Interviewer: The target is a tetratricopeptide repeat protein from Acinetobacter, possibly one domain of it, and the binder is a nanobody. Both chains are numbered straight through from their first residue.
Target sequence: MFKIHNLFDKFHLLVSDDQLPIQSTEAMDEFLEAQHYQDLLQQHPEQTLEYNYQRNALWNYLSAASRGYPEAQYQLALCYLHGQLGLKQDITQAKKWLELAASHGHLSAQQVLDHQFQQSYFS
Starting binder sequence: QVQLQESGGGLVQPGGSLRLSCAASGSISSINAMGWYRQAPGKQRELVAAIYNDGDTNYADSVKGRFTISRDNAKNTVYLQMNSLKPEDTAVYYCTAIDYSLSRLYWGQGTQVTVSS

Modelled complex:
């Protein structure tokens, strides 16, 4: 169940929800945590640490994306698109998250949609 | 279509123990991991512990050595054994489940744990 992001919908969330924390702050912290584990993965490519870092990064990206953080939605989409962080490549899930990120103005997500999923014959 | 039902919260003295349970039902065959978040008043939610289908576990540093997550696959239930409880463990504890094939994170309604003299 995803949150609604316009001003009217924010009012409804405050009234009808079980008081989830301030989403932008919590989602941003989760996104930064995911980035931290991806950085550790690049610095420490040992296979044992690899599983731990991949799982922590992916969990945090999914949580932040589910809260509506567009940069996390974009990064999660790339993980599905390329089979990163231990995910099986899944073009359908990648497109879903790219569309969500792009719908909130994420320019890189829109660019990927245009180049990977929409093609004009005489572009 | 995944429902998560927590139980086992309550009031306990410092140094005491509680065991939380989370029963999963519904479309659970594709769940990849289950875990626990907690949220103290005025603080952000934090991941406390996770258990994956292969039995791998992960813990927040603040609970390592005190908390143990486990799973009973026959009952589709995950447990959080909380020992040596401290006042800073006081929070609402939320069960979660992740399905990476559907890119979904499911939440329970939460159970209150209060550690107080």
């Amino acid at each position: 169940m995803f949150k609604i992001h316009n001003l009217f919908d924010k009012f409804h969330l405050l009234v009808s929800d079980d008081q989830l924390p301030i989403q932008s702050t919590e989602a941003m912290d989760e996104f930064l945590e995911a980035q931290h584990y991806q950085d550790l993965l690049q610095q420490h490519p040992e296979q044992t640490l690899e599983y731990n870092y991949q799982r922590n990064a992916l969990w945090n990206y999914l949580s932040a994306a589910s809260r509506g953080y567009p940069e996390a939605q974009y990064q999660l989409a790339l993980c599905y698109l390329h089979g990163q962080l231990g995910l099986k490549q899944d073009i359908t899930q990648a497109k879903k998250w790219l569309e969500l990120a792009a719908s909130h103005g994420h320019l890189s997500a829109q660019q990927v949609l245009d180049h990977q999923f929409q093609q004009s014959y005489f572009s | 279509q995944v429902q998560l039902q927590e139980s086992g919260g309550g009031l306990v003295q410092p140094g005491g123990s509680l065991r939380l349970s989370c029963a999963a039902s519904g479309s659970i065959s594709s769940i990849n991991a289950m875990g626990w978040y907690r949220q103290a008043p005025g603080k952000q939610r934090e991941l406390v512990a996770a258990i994956y289908n292969d039995g791998d576990t992960n813990y927040a540093d603040s609970v390592k050595g005190r908390f143990t997550i486990s799973r009973d696959n026959a009952k589709n239930t995950v447990y959080l054994q909380m020992n040596s409880l401290k006042p800073e463990d006081t929070a609402v504890y939320y069960c979660t489940a992740i399905d990476y094939s559907l890119s979904r994170l499911y939440w329970g309604q939460g159970t209150q744990v209060t550690v107080s003299s």

Designer: Every structure and every effect on binding we discuss is computed, not measured, and any of it may be mistaken.

Interviewer: The first candidate makes two edits to the binder, Y100L and L102R. Which way is binding predicted to move?

Designer: Binder Tyr100, in CDR3, packs on target Leu58, Leu62 and Leu87, and its backbone hydrogen-bonds to target Tyr80. Binder Leu102 only grazes target Gln93 and Lys96. Binding is predicted to deteriorate, by a large margin, so the start stays the current lead. The model can't place this variant reliably, so there are no new contacts to read. Arg102 may bring unwelcome positive charge near Lys96, but the two edits aren't separated.

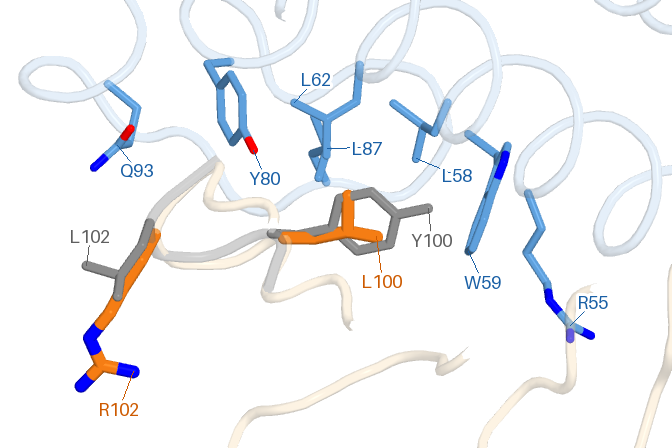
Y100L and L102R, with the old side chains in gray, the new ones in orange and target residues, including Leu58, Leu62, Tyr80 and Gln93, in blue. Dashes in these pictures mark polar contacts in a single prediction; only those that persist from model to model count as bonds in the text.

Interviewer: Now a single edit, L102G. Is it predicted to damage the interface?

Designer: Leu102 is the same CDR3 residue, lightly touching target Gln93 and Lys96. Yes, binding likely suffers, and badly; the lead is unchanged. Again the predicted pose is too uncertain to interpret. Losing such a slight contact hardly explains so large a drop. Glycine also makes a backbone more flexible, so the loop may hold its shape less well.

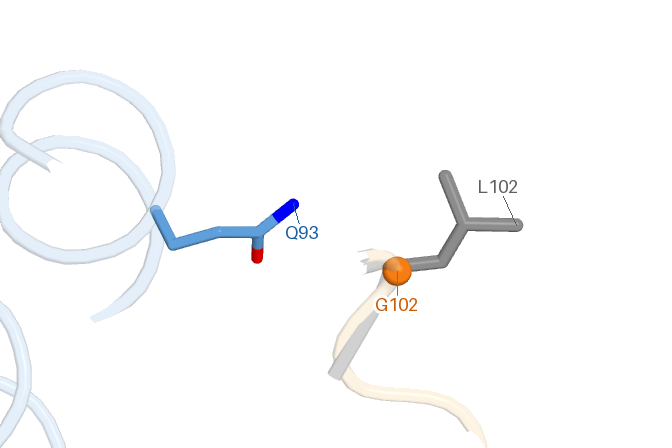
L102G beside target Gln93.

Interviewer: Take N58G, Y100K and L102S together. Is binding predicted to be better or worse?

Designer: Binder Asn58, in CDR2, hydrogen-bonds to target Asn56. Tyr100 has its leucine contacts and Leu102 its faint ones. Much worse, according to the prediction, so this candidate is dropped. No dependable pose comes out. Lys100 would put a charge among greasy leucines, a plausible problem, though any of the three edits could be responsible.

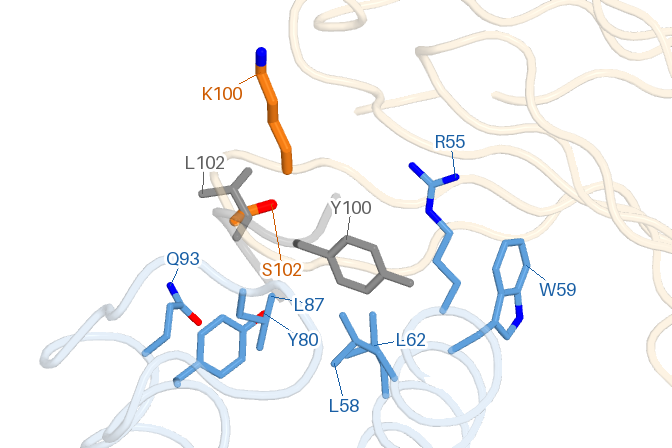
Y100K and L102S modelled onto the earlier pose, near target Leu58, Leu62, Leu87 and Gln93.

Interviewer: How do you rate A50M, S101N and L102Q as a set?

Designer: Binder Ala50, in CDR2, packs on target Trp59. Ser101, in CDR3, uses its backbone to hydrogen-bond to target Gln93, and Leu102 sits lightly alongside. Harmful, most likely, and strongly so; the start remains in front. The model doesn't settle on a binding mode. Methionine is much bulkier than alanine and may not fit against Trp59, but that is one suspect among three.

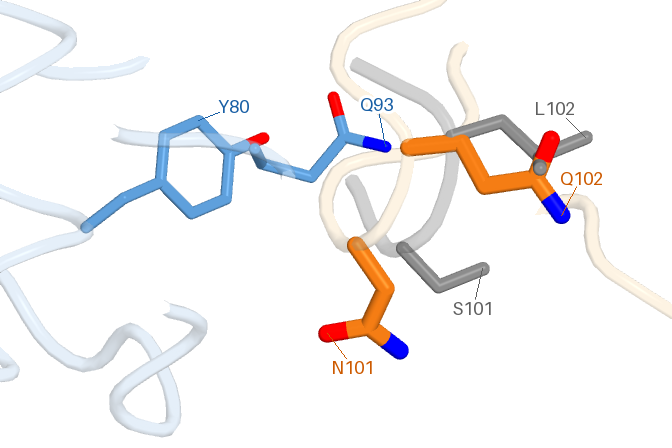
S101N and L102Q modelled onto the earlier pose, near target Tyr80 and Gln93.

Interviewer: With N32D and S101G, is the binder predicted to hold the target better?

Designer: Binder Asn32, in CDR1, has no lasting contact with the target, and Ser101 offers its backbone bond to Gln93. Yes, better, by prediction. Both edits carry forward, and this is the current lead. Asp32 still has no steady contact, and Gly101 keeps the backbone bond, which needs no side chain. The contacts therefore don't explain the predicted gain, or say which edit brings it.

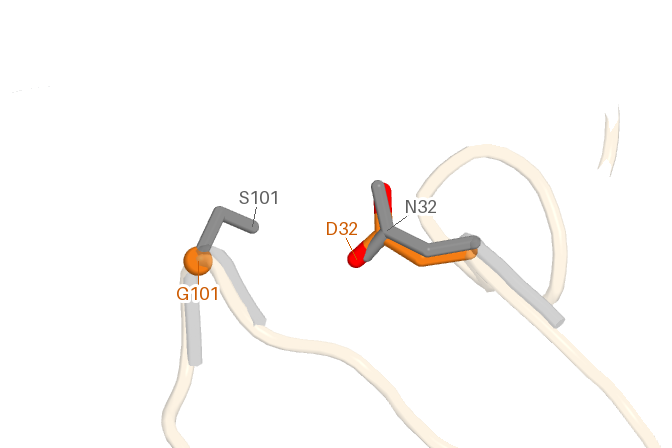
N32D and S101G, with no target residue close enough to be drawn.

Interviewer: Assume Y100L, G101S and L102R are introduced into that lead. Is binding predicted to drop?

Designer: Tyr100 still packs on target Leu58, Leu62 and Leu87. Gly101 and Leu102 make backbone hydrogen bonds, to target Gln93 and Lys96 respectively. Yes, it's predicted to drop, and steeply, so the lead keeps Tyr100, Gly101 and Leu102. The variant's pose is unresolved. Arginine beside Lys96 is again a reasonable suspicion, not an isolated cause.

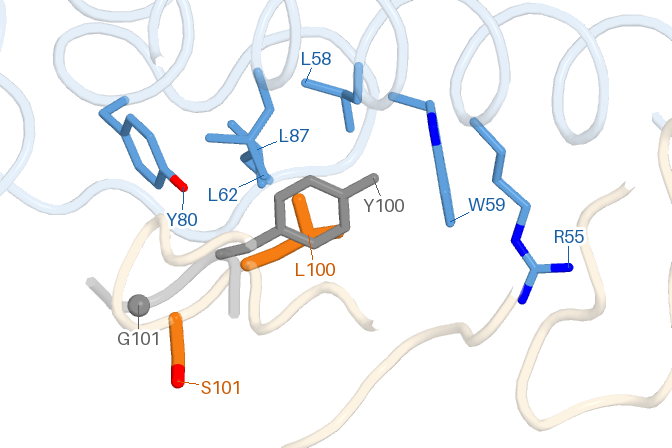
Y100L and G101S near target Leu58, Leu62, Tyr80 and Leu87.

Interviewer: And Y100L with L102G? Which direction is binding expected to take?

Designer: The old residues are the same Tyr100, among the target leucines, and Leu102, with its backbone bond to Lys96. Downward, according to the prediction, and far; nothing is carried over. The modelled complex is too unsure to give contacts. Added flexibility from Gly102 may be part of it, since L102G is also predicted to do badly alone in the starting design, but this pair doesn't isolate it.

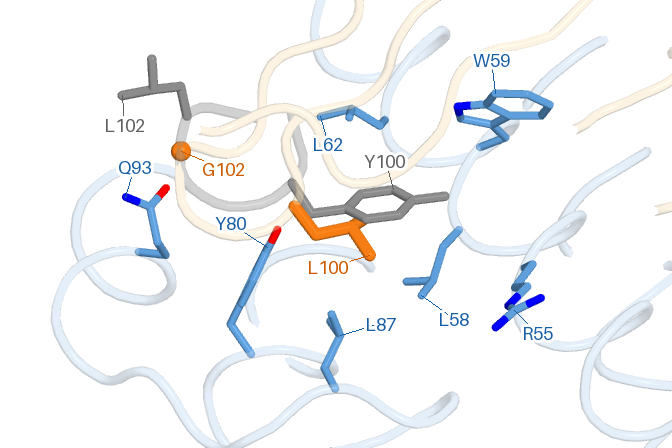
Y100L and L102G near target Leu58, Leu62, Leu87 and Gln93.

Interviewer: I98M comes next, on its own. Is it expected to damage the interface?

Designer: Binder Ile98, in CDR3, packs on target Trp59 and Leu62. Yes, binding likely suffers, by a wide margin, and isoleucine stays. Met98 packs on the same two residues, so the local contacts don't explain the result. Elsewhere, binder Gln44 loses a hydrogen bond to target Asp29, Arg45 a backbone one to Glu26, and Ser103 one to Lys96. Perhaps the differently shaped side chain unsettles its surroundings.

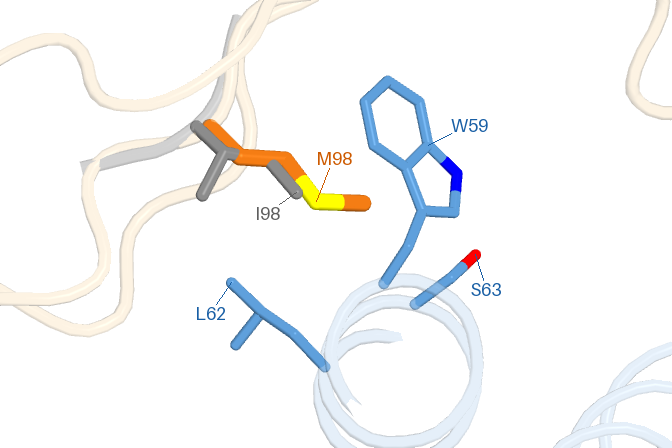
I98M against target Trp59 and Leu62.

Interviewer: What about A33G: is binding predicted to be better or worse?

Designer: Binder Ala33, in CDR1, just brushes target Trp59. Better, and by a large step, the model suggests. A33G joins the current lead. Gly33 touches Trp59 just as lightly; the changes are elsewhere. Binder Tyr37 gains a hydrogen bond to target Ser63, Tyr52 gains one to the backbone of Arg55, and Arg45 trades its backbone bond to Glu26 for one to Arg67. Gln44's bond to Asp29 goes. The smaller residue may give the binder room to settle differently.

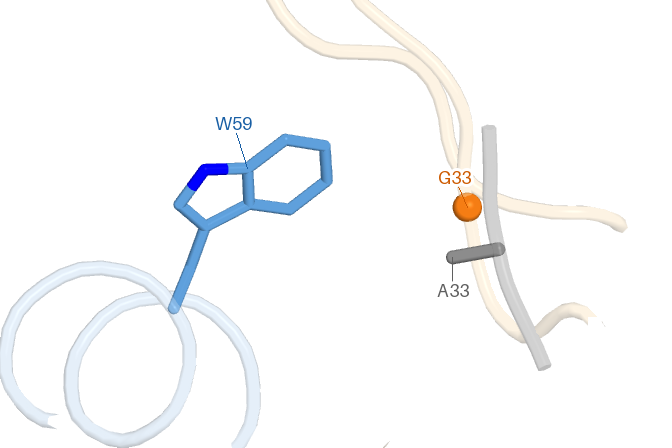
A33G beside target Trp59.

Interviewer: Rate S103H for me.

Designer: Binder Ser103, in CDR3, packs on target Tyr80 and Trp97 and hydrogen-bonds to Gln93, Lys96 and Trp97. Harmful, most likely, and severely; serine is kept. No trustworthy pose emerges. Histidine can hydrogen-bond too, so its much larger size is the likelier difficulty.

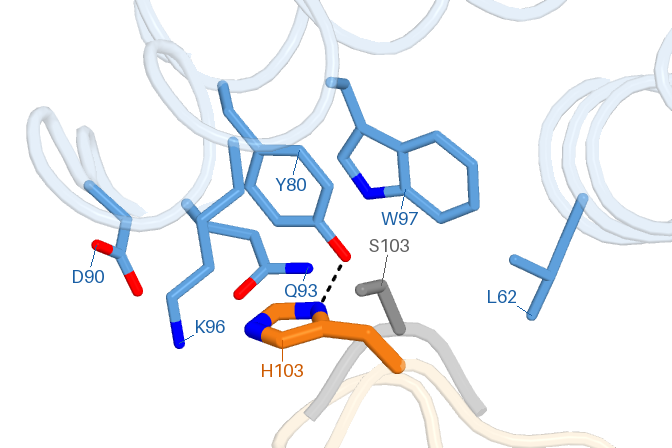
S103H among target Tyr80, Gln93, Lys96 and Trp97.

Interviewer: Is binding predicted to improve with L102G and R104A?

Designer: Leu102 lightly touches target Gln93 and Lys96, and binder Arg104, also in CDR3, lightly touches Leu62. No, it's predicted to be much worse, so the current lead stands. The contacts can't be read with any confidence. Small side-chain losses seem too little to account for this, and a looser loop at Gly102 is only a possibility with R104A present.

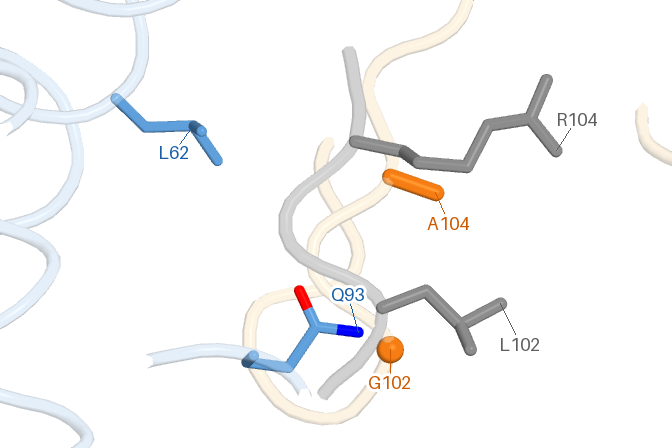
L102G and R104A modelled onto the earlier pose, near target Leu62 and Gln93.

Interviewer: Assume N58Q, T96Y and S103T are introduced. Is a drop predicted?

Designer: Asn58 now hydrogen-bonds to target Tyr37 and packs on Asn56. Binder Thr96, in CDR3, packs on target Trp59, and Ser103 keeps its polar cluster. Yes, a large drop is predicted, and all three edits are left out. The model offers no firm placement. Each new side chain is larger than the old, so crowding is a fair guess, with no way to say where.

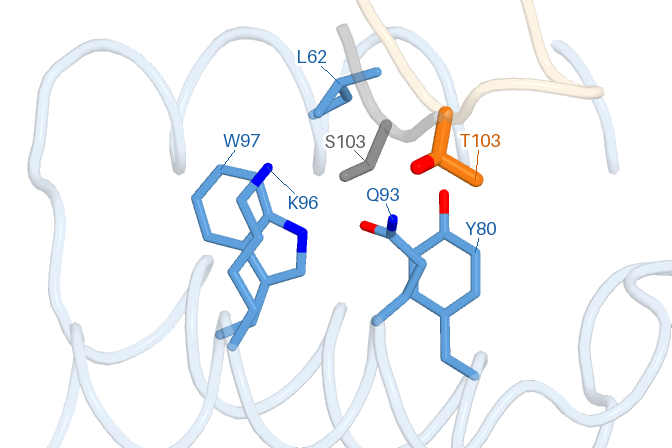
S103T modelled onto the earlier pose, near target Tyr80, Gln93, Lys96 and Trp97.

Interviewer: Y100W keeps an aromatic ring. Which way is binding predicted to go?

Designer: In this lead Tyr100's side chain hydrogen-bonds to the backbone of target Arg55 and packs on Leu58, while its backbone bonds to Tyr80. Binding is expected to deteriorate, plainly but not drastically, so tyrosine stays. Trp100 keeps the Tyr80 bond and packs on Leu58, Trp59, Leu62 and Leu87, but loses the bond to Arg55. With more packing on show, the contacts don't clearly explain the loss; tryptophan may simply be too big here.

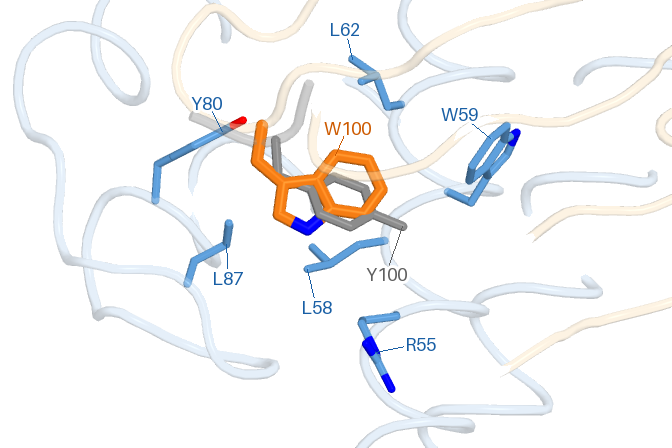
Y100W near target Arg55, Leu58, Trp59, Leu62 and Leu87.

Interviewer: Would D56S, I98M and Y100L together be expected to damage the interface?

Designer: Binder Asp56, in CDR2, forms a salt bridge with target Arg55. Ile98 packs on Trp59 and Leu62, and Tyr100 has the contacts just described. No, the set likely benefits binding, and all three edits enter the current lead. Ser56 hydrogen-bonds to target Asn52, Met98 keeps its packing, and Leu100 packs on Arg55, Leu58 and Leu87 with its backbone bond intact. Binder Asp54 loses its own salt bridge with Arg55. Leucine among leucines is a sensible match, but the credit can't be divided. I98M alone is predicted to be poor in an earlier lead, so its effect may depend on its surroundings.

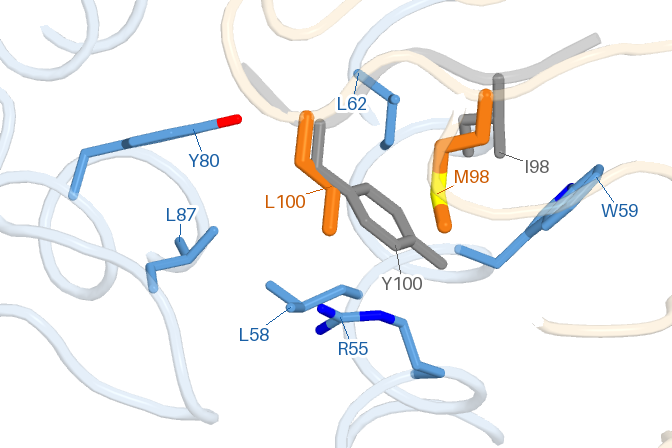
I98M and Y100L near target Leu58, Trp59, Leu62 and Leu87.

Interviewer: With D32N and G101A, is binding predicted to be better or worse?

Designer: Asp32 grazes target Arg55, and Gly101 grazes Asp90 and Gln93. Neither; it's expected to be similar, so the lead keeps Asp32 and Gly101. Asn32 and Ala101 make the same faint touches. Both edits are small and sit where little contact is at stake, which fits a level prediction.

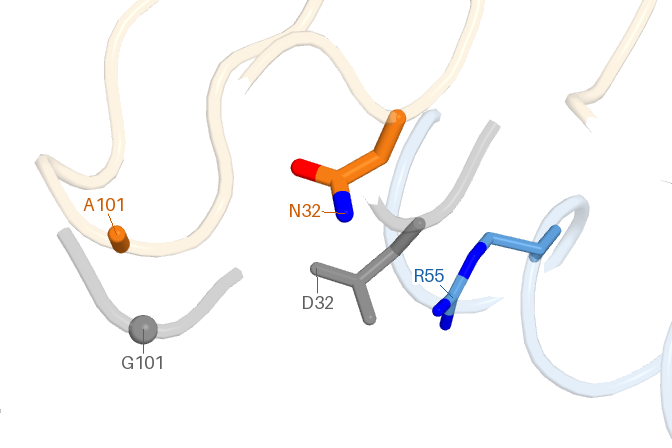
D32N and G101A, with target Arg55 drawn.

Interviewer: How would you rate S103L with L105M?

Designer: Ser103 holds its polar cluster around target Gln93, Lys96 and Trp97. Binder Leu105, in CDR3, packs on Trp59, Leu62 and Ser63. Harmful, most likely, and heavily; neither edit is kept. The modelled pose shifts. Leu103 packs on several greasy residues, including Leu76 and Tyr80, while Met105 keeps only Leu62, and binder Tyr37 and Leu47 come off Trp59. Leucine's side chain can't replace serine's hydrogen bonds, a likely part of the cost.

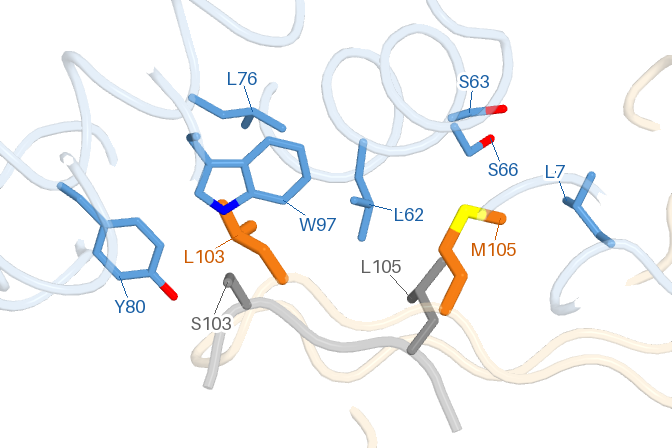
S103L and L105M near target Leu62, Ser63, Leu76, Tyr80 and Trp97.

Interviewer: Do the predictions favor the binder with L102V and S103E?

Designer: Leu102 brushes target Gln93 and Lys96, next to Ser103 and its hydrogen bonds. No, binding is predicted to be far worse, and the lead holds. The binder moves in the model. Val102 has no steady contact, Glu103 merely grazes Leu62, and Asn58 loses its bond to target Tyr37. Glutamate is larger than serine and may not fit the same space, though L102V could contribute.

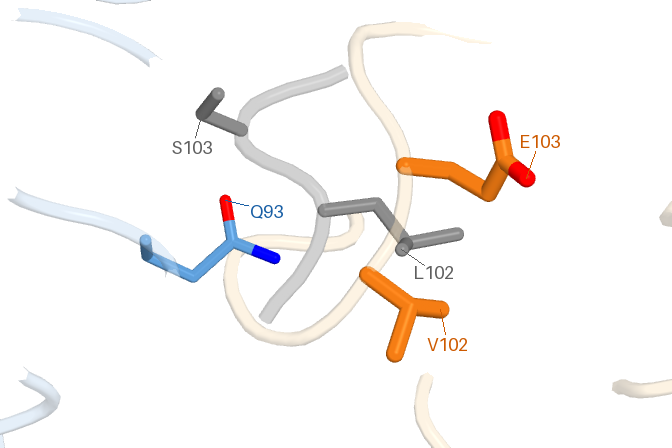
L102V and S103E, with the old binder laid onto the new pose near target Gln93.

Interviewer: Assume S56F is introduced. Is binding predicted to drop?

Designer: Ser56 hydrogen-bonds to target Asn52 and packs on it. Yes, predicted to drop, plainly though not drastically, so serine remains. Phe56 still packs on Asn52, but the hydrogen bond is gone, as is the neighboring backbone bond from binder Thr57. A greasy ring can't satisfy a polar partner like asparagine, which probably matters.

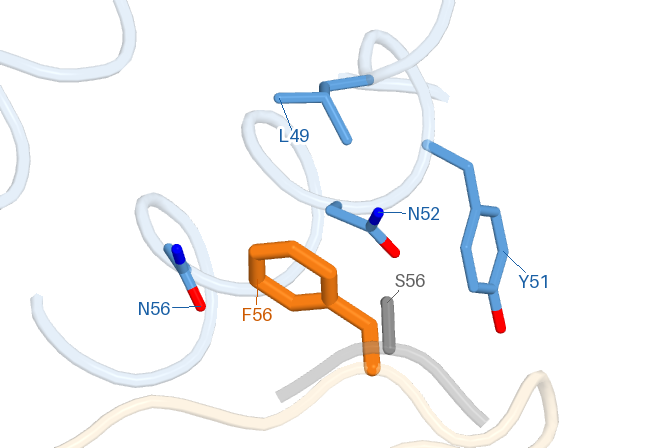
S56F near target Tyr51, Asn52 and Asn56.

Interviewer: And N53L, T57S and L102E: which direction is predicted?

Designer: Binder Asn53, in CDR2, skims target Tyr51, Thr57 gives a backbone hydrogen bond to Asn52, and Leu102 touches Gln93 and Lys96 lightly. No real change is predicted, and the lead keeps its own residues. Leu53 and Ser57 preserve the old contacts, and Glu102 gains a backbone bond to Lys96. Glutamate's negative charge should at least be compatible with that lysine.

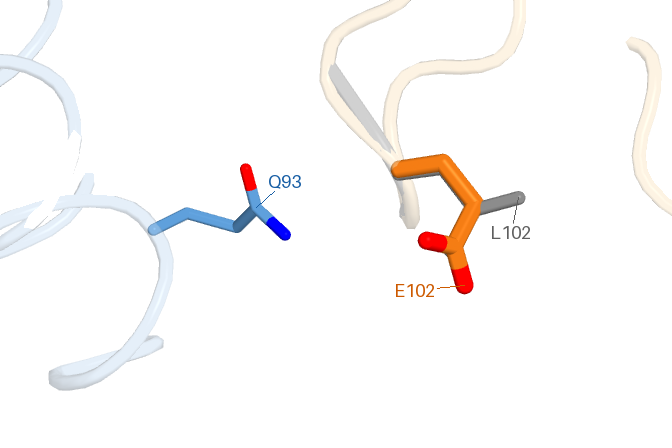
L102E beside target Gln93.

Interviewer: So which design finishes on top?

Designer: The lead carrying N32D, A33G, D56S, I98M, Y100L and S101G, whose binding is predicted to be far stronger than the start's.
Final binder sequence: QVQLQESGGGLVQPGGSLRLSCAASGSISSIDGMGWYRQAPGKQRELVAAIYNDGSTNYADSVKGRFTISRDNAKNTVYLQMNSLKPEDTAVYYCTAMDLGLSRLYWGQGTQVTVSS

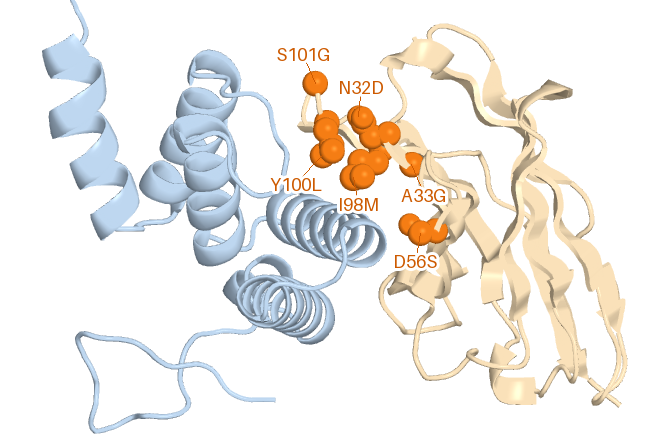
The whole final complex, with the target in pale blue, the binder in pale orange and the side chains that differ from the start as orange spheres.

Interviewer: What does this target want from a binder?

Designer: The predictions favor a greasy surface around target Trp59, supplied by binder Tyr37, Leu47, Ala50, Tyr52, Thr96, Met98 and Leu105. Position 100 faces target leucines: leucine serves in the best design, tryptophan alone is predicted to be worse than tyrosine, and lysine appears only in a failed group. Position 103 favors small, polar serine. In the predictions, histidine fails there by itself, and threonine, leucine and glutamate fail in company.

At position 102, keep leucine. Glycine alone is predicted to be very harmful, and arginine, serine, glutamine and valine all sit in failed groups; only glutamate appears in a neutral one. Glycine at 33 is the clearest single predicted gain. At 56, serine seems to suit target Asn52 better than phenylalanine does, while its advantage over aspartate isn't isolated. Position 101 seems to accept glycine or alanine. Methionine at 98 deserves caution, since its predicted effect seems to depend on the rest of the design. Above all, the predictions favor avoiding bulk at 103 and a loosened loop at 102.